The target was a KTSC domain-containing protein from Kribbella: MTTVAAVPQPAVCRVRVWFGEHVIADYTAEPALAMKYQAGMTRRFASLRVTIEPAVTAVRPSAGDS

The starting antibody Fv, numbered sequentially along each chain, was: VH: QVQLQESGPGLVKPSETLSLTCTVSGGSISNSEYFWGWIRQPPGKGLEWIGSIYQLRLTSYNPSLKSRVTISVDTSKNQFSLKMNSMTAADTAVYYCARLEFLEDGDDPDTLVLTIAYWGQGTLVTVSS VL: QSALTQPPSVSGAPGQRVAISCTGSSAFSGSRFIVHWYQQLPRTAPKLLIYGNSNRPSGVPDRFSGSQSGTSASLVITGLQPEDEADYFCQSYDSGRSVFVFGTGTKVTVL

Modelled complex:
Amino acid sequence: MTTVAAVPQPAVCRVRVWFGEHVIADYTAEPALAMKYQAGMTRRFASLRVTIEPAVTAVRPSAGDS
Amino acid sequence: QVQLQESGPGLVKPSETLSLTCTVSGGSISNSEYFWGWIRQPPGKGLEWIGSIYQLRLTSYNPSLKSRVTISVDTSKNQFSLKMNSMTAADTAVYYCARLEFLEDGDDPDTLVLTIAYWGQGTLVTVSS
Amino acid sequence: QSALTQPPSVSGAPGQRVAISCTGSSAFSGSRFIVHWYQQLPRTAPKLLIYGNSNRPSGVPDRFSGSQSGTSASLVITGLQPEDEADYFCQSYDSGRSVFVFGTGTKVTVL
Repeated sequence: MTTVAAVPQPAVCRVRVWFGEHVIADYTAEPALAMKYQAGMTRRFASLRVTIEPAVTAVRPSAGDS
Repeated sequence: QVQLQESGPGLVKPSETLSLTCTVSGGSISNSEYFWGWIRQPPGKGLEWIGSIYQLRLTSYNPSLKSRVTISVDTSKNQFSLKMNSMTAADTAVYYCARLEFLEDGDDPDTLVLTIAYWGQGTLVTVSS
Repeated sequence: QSALTQPPSVSGAPGQRVAISCTGSSAFSGSRFIVHWYQQLPRTAPKLLIYGNSNRPSGVPDRFSGSQSGTSASLVITGLQPEDEADYFCQSYDSGRSVFVFGTGTKVTVL
């Protein structure tokens, strides 16, 4: 049995700006917008760590949907 | 003009905890624009960043010191403080408090650089062994 | 390991030009290299001299200038004065480790 697990393509990416271990900005969008945001924050805040990571859109529980 | 003044013991025994306070005058510790930090300098040697605090409670510490450092704020006294546990002779240094702020980069005004803009006078802490 | 290396000392006669280099390790090559400079007169606290590579705060004479290329930065003092005799430290930020890193320091001697 050949198992080629299709890794889900991320529907979104998450961009975070860090002060130490604290997240001080947190943005999630489709990859093109997330990359634009990451580039902007990296340019804006040269003295802070900025990360971008794939994320998967989760289905929210109907009872917790606001 | 903002002024920063360190206070605390000049002598600490090995394995004990250092406790230093920085009193801020000419400005408010509660101003959310600023970061407040501690830097040290062993006699005749270079500078080492210890850590900083932002918005009264968000801390960032030098990884080499993180396990034994705590920075906190007392808004009622307009002060912030450093505690450093388990002091050794290697921790003998002049300790500076500082105000850090975002300043514009010279080549790109849309870029902000976190800069150590104002320093206290420094206080010598000797760890006797 | 992140490091900023400076020459231990430089010297010049009054009126001359001296330059102090600040060279970052490979830890600084993956992001923008932005350097601040601090002057420390004997037995005093450091004072901000140059920020963001090239900006002078109010009150700093225009004989002090800074520049940056790649992972190297330079502080230049023209028209050297006796009161410029001090230690000079560069400083940058290692974003990968979230650490403020100071240079090894340079003593400027005015002959």

None of these antibodies was made or assayed; all structures and binding effects are predictions.

For the first mutant, VH F35Y with VL G96L, predicted binding was about the same as for the starting design, which remained the reference. In CDR-H1, Tyr35 lay against target Phe19 as phenylalanine had, suggesting room for a hydroxyl on the ring. In CDR-L3, Leu96 only grazed target Arg49, like the glycine before it. Neighboring VL residues gained contacts with target Gly20 and Arg49, while VH Tyr54 left target Phe19.

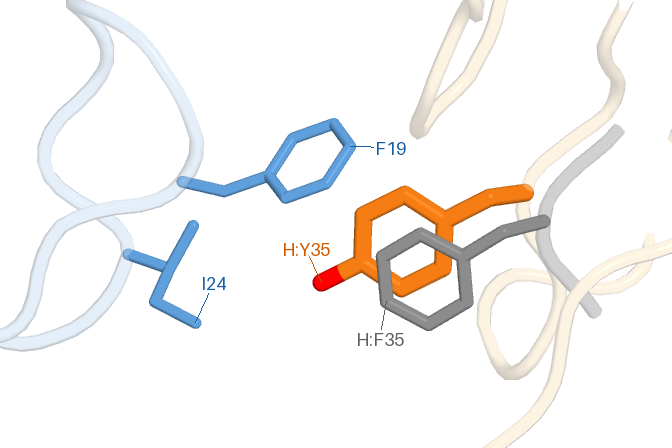
VH F35Y beside target Phe19 and Ile24, with the old side chain in gray, the new in orange and target residues in blue. In every panel, a dashed line is a polar contact in that particular model; the discussion ignores those that don't recur across predictions.

For the binder carrying VH L58S and VH L112F, the modelled association was on par with the reference. In CDR-H2, Ser58 traded leucine's packing against target Phe19 and His22 for hydrogen bonds to that histidine. In CDR-H3, Phe112 kept the main-chain hydrogen bond with target Arg44, lost the one with Ala46 and reached the target's Phe45. These gains and losses may have offset each other, and neither substitution was kept.

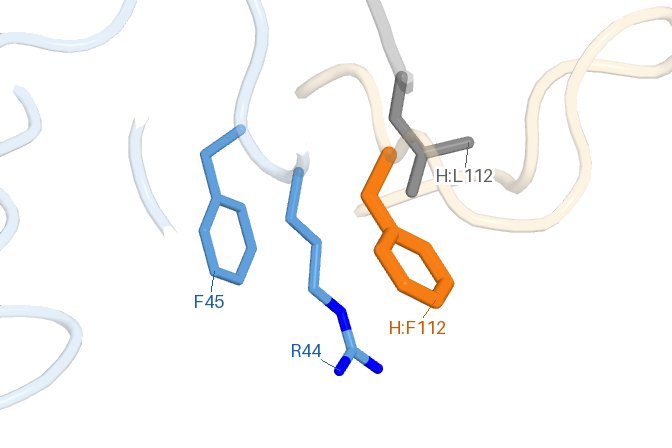
VH L112F with target Arg44 and Phe45.

If tested, VH T111D was expected to come out behind the reference. Thr111, in CDR-H3, had hydrogen-bonded to the backbone of target Arg43. The mutant could not be placed reliably on the target, but one plausible cause of the decline was that a charged aspartate cannot donate a hydrogen bond as threonine's hydroxyl can.

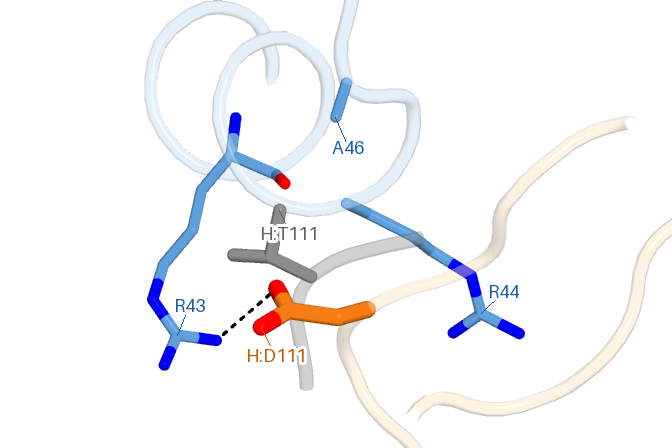
VH T111D near target Arg43, Arg44 and Ala46.

The VH L114R mutant was predicted to bind far less avidly than the reference. Leu114 of CDR-H3 had hydrogen-bonded to target Ser47 through its main chain, which arginine could in principle also do. That pointed to the long, charged side chain as the difficulty, although no trustworthy model of the complex was available to confirm it.

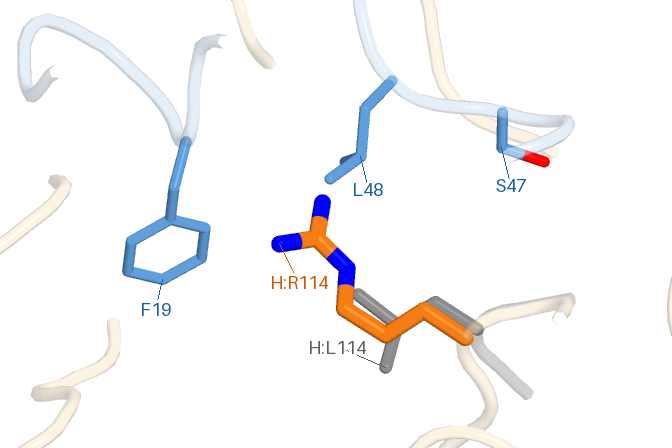
VH L114R with target Phe19, Ser47 and Leu48.

Within CDR-L3, the VL G96Q substitution left the computed affinity essentially unchanged. Glutamine, like glycine and leucine, merely brushed target Arg49, so this position seemed too peripheral for its side chain to matter much. Nearby, VL Ser95 gained contact with that arginine, while VL Tyr93 drew away from target Leu48. The reference stood.

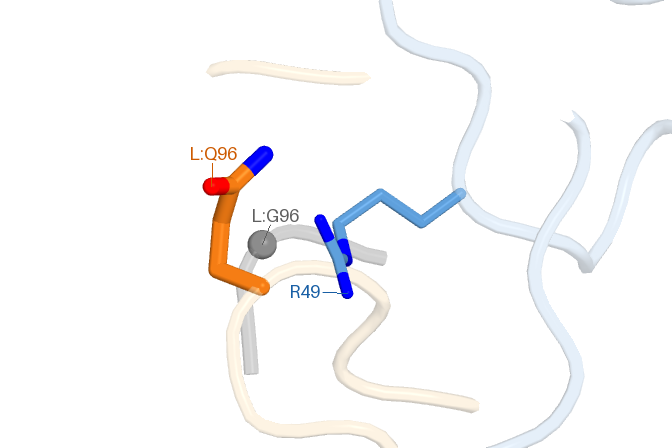
VL G96Q beside target Arg49.

For the VL R32Q mutant, the interface was predicted to bind no differently, and arginine was retained. This CDR-L1 residue had made no consistent contact with the target, and glutamine only skimmed target Ala46 and Ser47. VL Ser98 also came against target Gly20. The positive charge apparently contributed little in this setting.

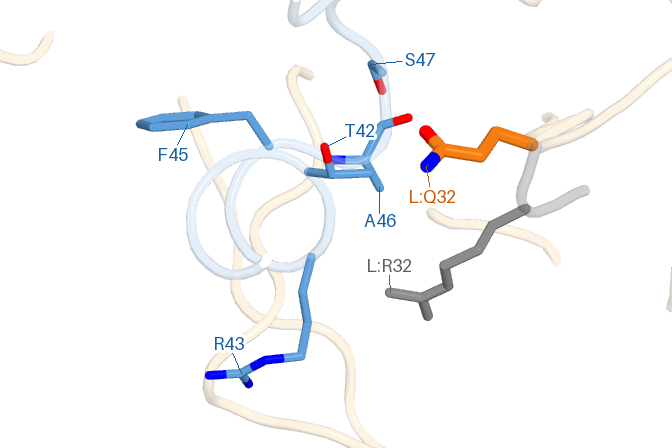
VL R32Q with target Thr42, Arg43, Phe45, Ala46 and Ser47.

For the binder carrying VH T59L and VH V113S, the computed association was disfavored relative to the reference. Thr59 in CDR-H2 had made a main-chain hydrogen bond to target His22, while Val113 in CDR-H3 had scarcely reached target Ser47. With the mutant's binding arrangement uncertain and two residues changed together, the loss could not be assigned to either.

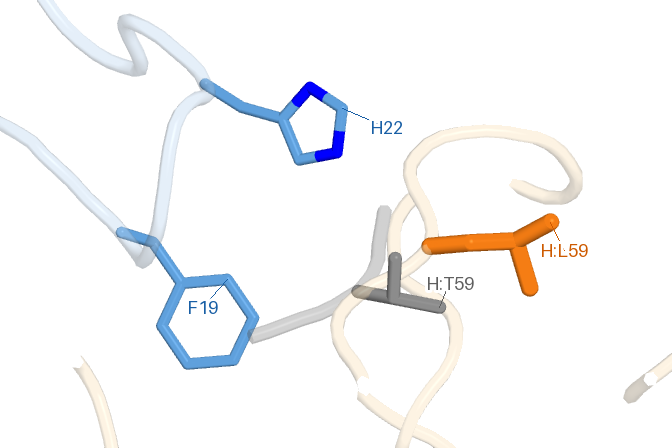
VH T59L near target Phe19 and His22.

A mutant combining VH T59D and VH F102P was expected to fall behind the reference in a test. Phe102 in CDR-H3 had nestled against target Phe45 and Leu48. Proline offers less nonpolar surface and constrains the backbone, so it may have disrupted that fit. However, no dependable structure emerged, and replacing VH Thr59, the partner of target His22, could also have been responsible.

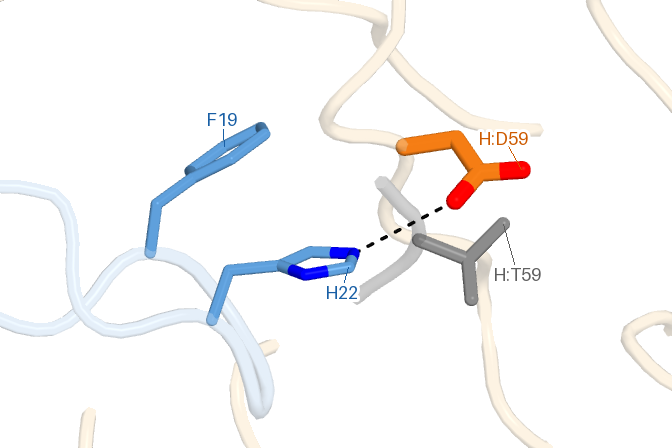
VH T59D near target Phe19 and His22.

The VH S60R mutant was predicted to bind less avidly than the reference. The small Ser60 of CDR-H2 had sat directly against target Phe19. Arginine's contacts could not be established, but crowding beside that aromatic ring was a reasonable inference, since a space that suits serine often cannot take a long side chain.

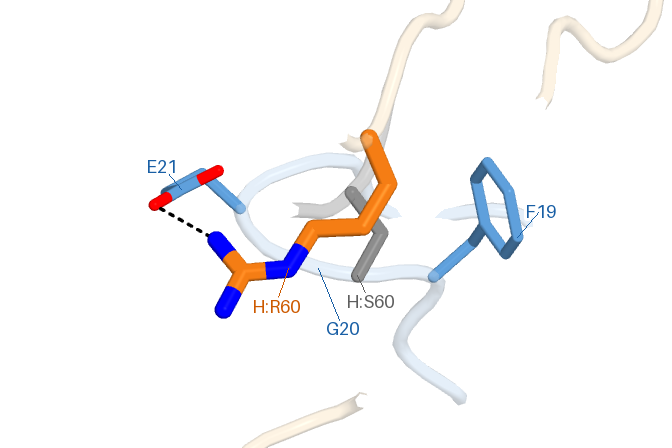
VH S60R with target Phe19, Gly20 and Glu21.

Together, the VH V113H and VL I34D substitutions greatly increased the predicted affinity, and this mutant became the reference. In CDR-H3, His113 exchanged valine's glancing contact with target Ser47 for one with Ala46. In CDR-L1, Asp34 settled against target Ala46, which isoleucine had hardly reached. VL Arg32 also engaged, lying against that alanine and hydrogen-bonding to the backbone of target Arg43. The new negative charge may have helped position VL Arg32, but neither substitution was tried alone, so the gain belonged to the pair.

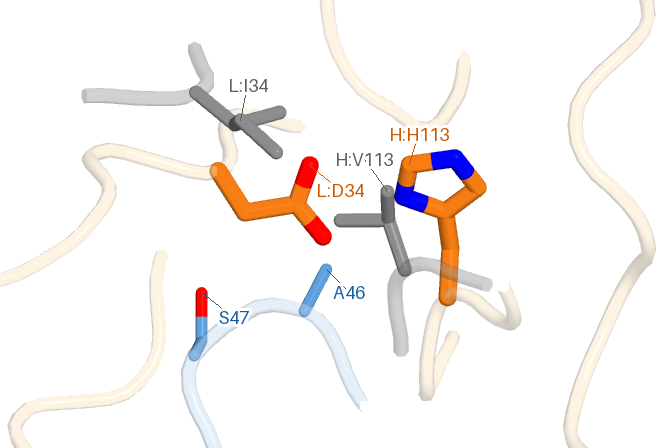
VL I34D and VH V113H with target Ala46 and Ser47.

For the VL S98Y mutant, modelled binding was about equal to that of the new reference, and serine stayed. Ser98 in CDR-L3 had touched target Gly20; tyrosine extended to target Glu21 and Arg49 as well, hydrogen-bonding to the latter. Added polar contacts often gain little because they replace interactions with water, which may have happened here.

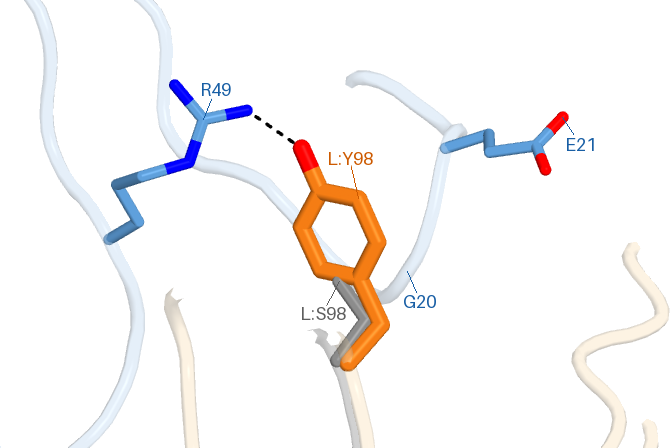
VL S98Y beside target Gly20, Glu21 and Arg49.

For the binder carrying VL Y93S, association was predicted to be less favorable than for the reference. Tyr93 of CDR-L3 had hydrogen-bonded to the backbone of target Gly20 while resting against Ser47 and Leu48, thereby bridging two target loops. Serine kept only a faint contact with target Ser47, probably being too short to span the gap. Fresh VH contacts elsewhere evidently did not compensate.

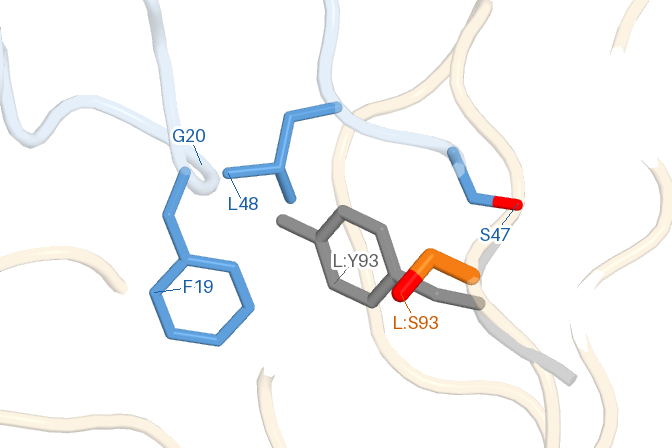
VL Y93S with target Phe19, Gly20, Ser47 and Leu48.

If tested, VH L112F with VL S95G was expected to finish far behind the reference. VH Phe112 again reached target Phe45 while losing the main-chain bond to Ala46, and Gly95 in CDR-L3 gave up serine's packing against target Arg49. VH Asp108 and Asp110 also lost their salt bridges to target Arg43, a plausible source of so large a drop. Because L112F had been tolerated in another combination, it could not be blamed alone.

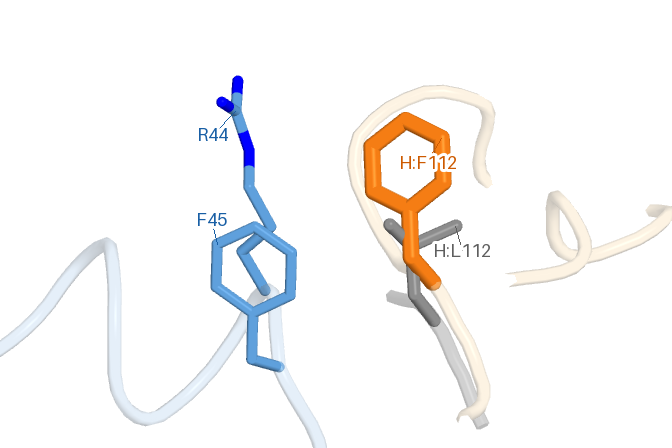
VH L112F beside target Arg44 and Phe45.

The VL F100Q mutant was predicted to bind about as well as the reference and was not carried forward. Glutamine in this CDR-L3 position still lay against target Phe19, suggesting that an aromatic ring was optional. Contacts with target His22 shifted from VH Leu58 and Thr59 to VH Phe35 and Ser52, so that strand could apparently be held in more than one way.

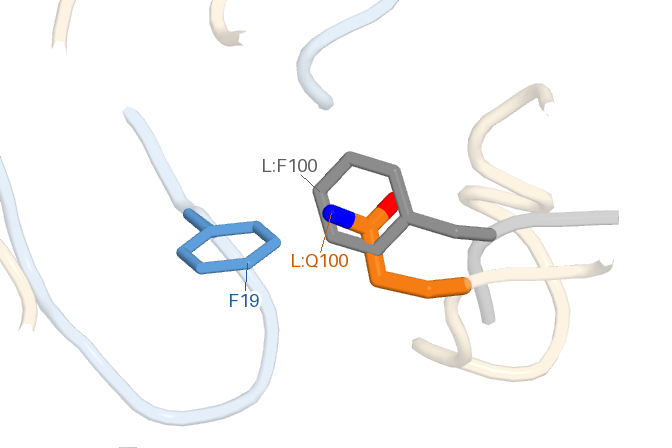
VL F100Q next to target Phe19.

Within CDR-L1, the VL F28Y substitution increased the computed affinity, and the mutant became the reference. Neither phenylalanine nor tyrosine made lasting contact with the target, and VL Arg32 lost its hydrogen bond to the backbone of target Arg43. The contacts therefore did not explain the improvement, though an indirect effect on the loop's shape was possible.

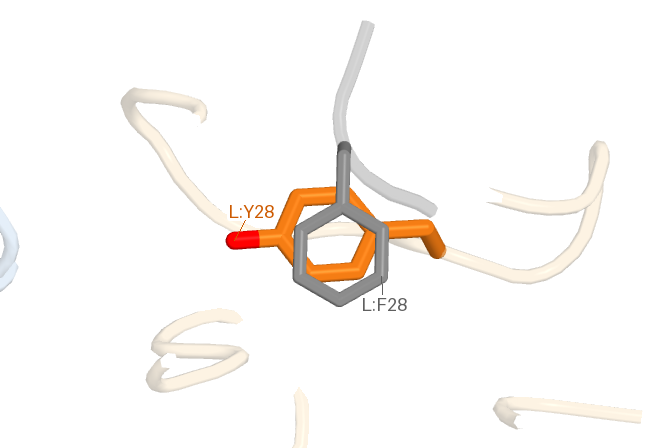
VL F28Y, with the old binder overlaid on the new pose and no target residue close enough to draw.

For the mutant with VH L58I and VH T111L, the interface was modelled as binding worse than the reference. Ile58 in CDR-H2 preserved leucine's packing against target His22. Leu111 in CDR-H3 gained contact with target Ala46 but gave up the hydrogen bond to the target's Arg43 backbone. Alongside the aspartate result, this suggested that threonine's hydroxyl mattered, although L58I may have contributed.

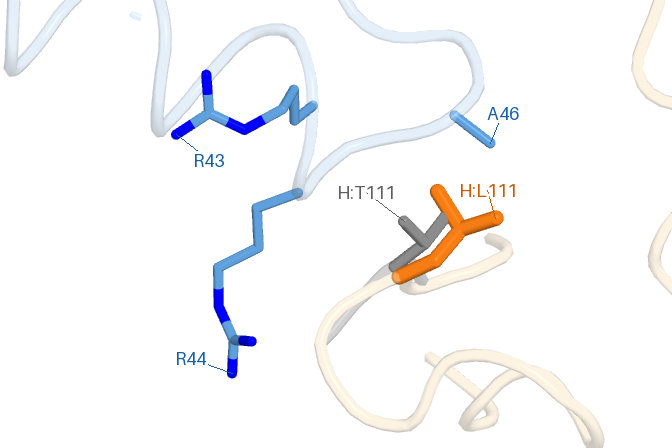
VH T111L with target Arg43, Arg44 and Ala46.

For the binder carrying VH Y54W and VH L114Y, the predicted association was strongly disfavored relative to the reference. Tyr54 in CDR-H2 had rested on target Ile24, and Leu114 in CDR-H3 on target Phe19. The mutant's placement was unreliable, but both replacements were bulkier. Crowding at VH position 114 would also fit the earlier arginine result, without excluding a cost from the tryptophan.

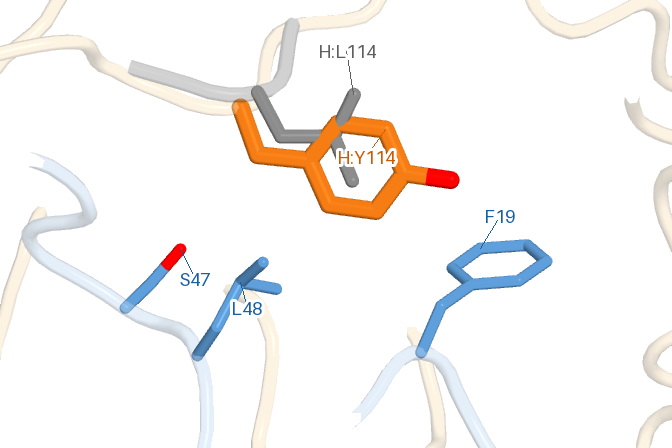
VH L114Y with target Phe19, Ser47 and Leu48.

The best design overall carried VH V113H, VL I34D and VL F28Y. It was predicted to bind far better than the start, with moderate confidence in the modelled interface. Its sequence was: VH: QVQLQESGPGLVKPSETLSLTCTVSGGSISNSEYFWGWIRQPPGKGLEWIGSIYQLRLTSYNPSLKSRVTISVDTSKNQFSLKMNSMTAADTAVYYCARLEFLEDGDDPDTLHLTIAYWGQGTLVTVSS VL: QSALTQPPSVSGAPGQRVAISCTGSSAYSGSRFDVHWYQQLPRTAPKLLIYGNSNRPSGVPDRFSGSQSGTSASLVITGLQPEDEADYFCQSYDSGRSVFVFGTGTKVTVL

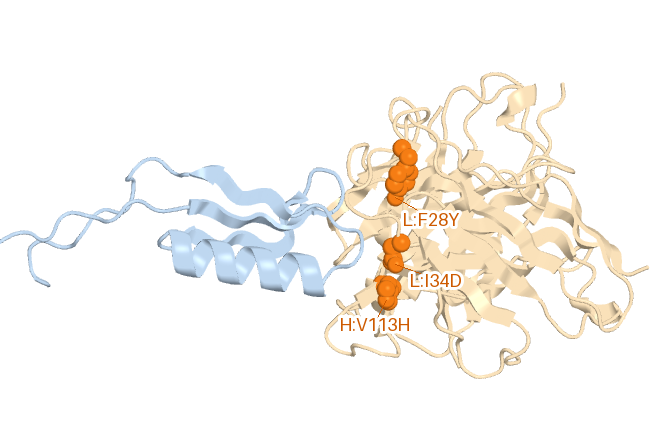
The final complex, with the target in pale blue, the binder in pale orange and side chains that differ from the start as orange spheres.

Overall, the predictions favored a binder that held both the target's helix and loop from Thr42 to Arg49 and its strands from Phe19 to Ile24. At target Arg43, that meant acidic side chains at VH 108 and 110 and a hydroxyl at VH 111, with VH Leu112 pairing its backbone with target Arg44 and Ala46. Around target Ala46, they favored VH His113 and VL Asp34 together, joined by VL Arg32; away from the interface, they preferred tyrosine at VL 28.

The target's nonpolar residues were best met by VH Phe102 at Phe45 and Leu48, a loop-bridging tyrosine at VL 93, and the modestly sized VH Ser60 and Leu114 at target Phe19. The predictions argued against bulky residues at VH 60 or 114, shortening VL Tyr93 or removing the VH Thr111 hydroxyl, and, less certainly, against replacing VH Tyr54, Thr59 or Phe102, or VL Ser95. VH 35 and VL 96, 98 and 100 tolerated the substitutions tried, but extra contact there brought no predicted gain.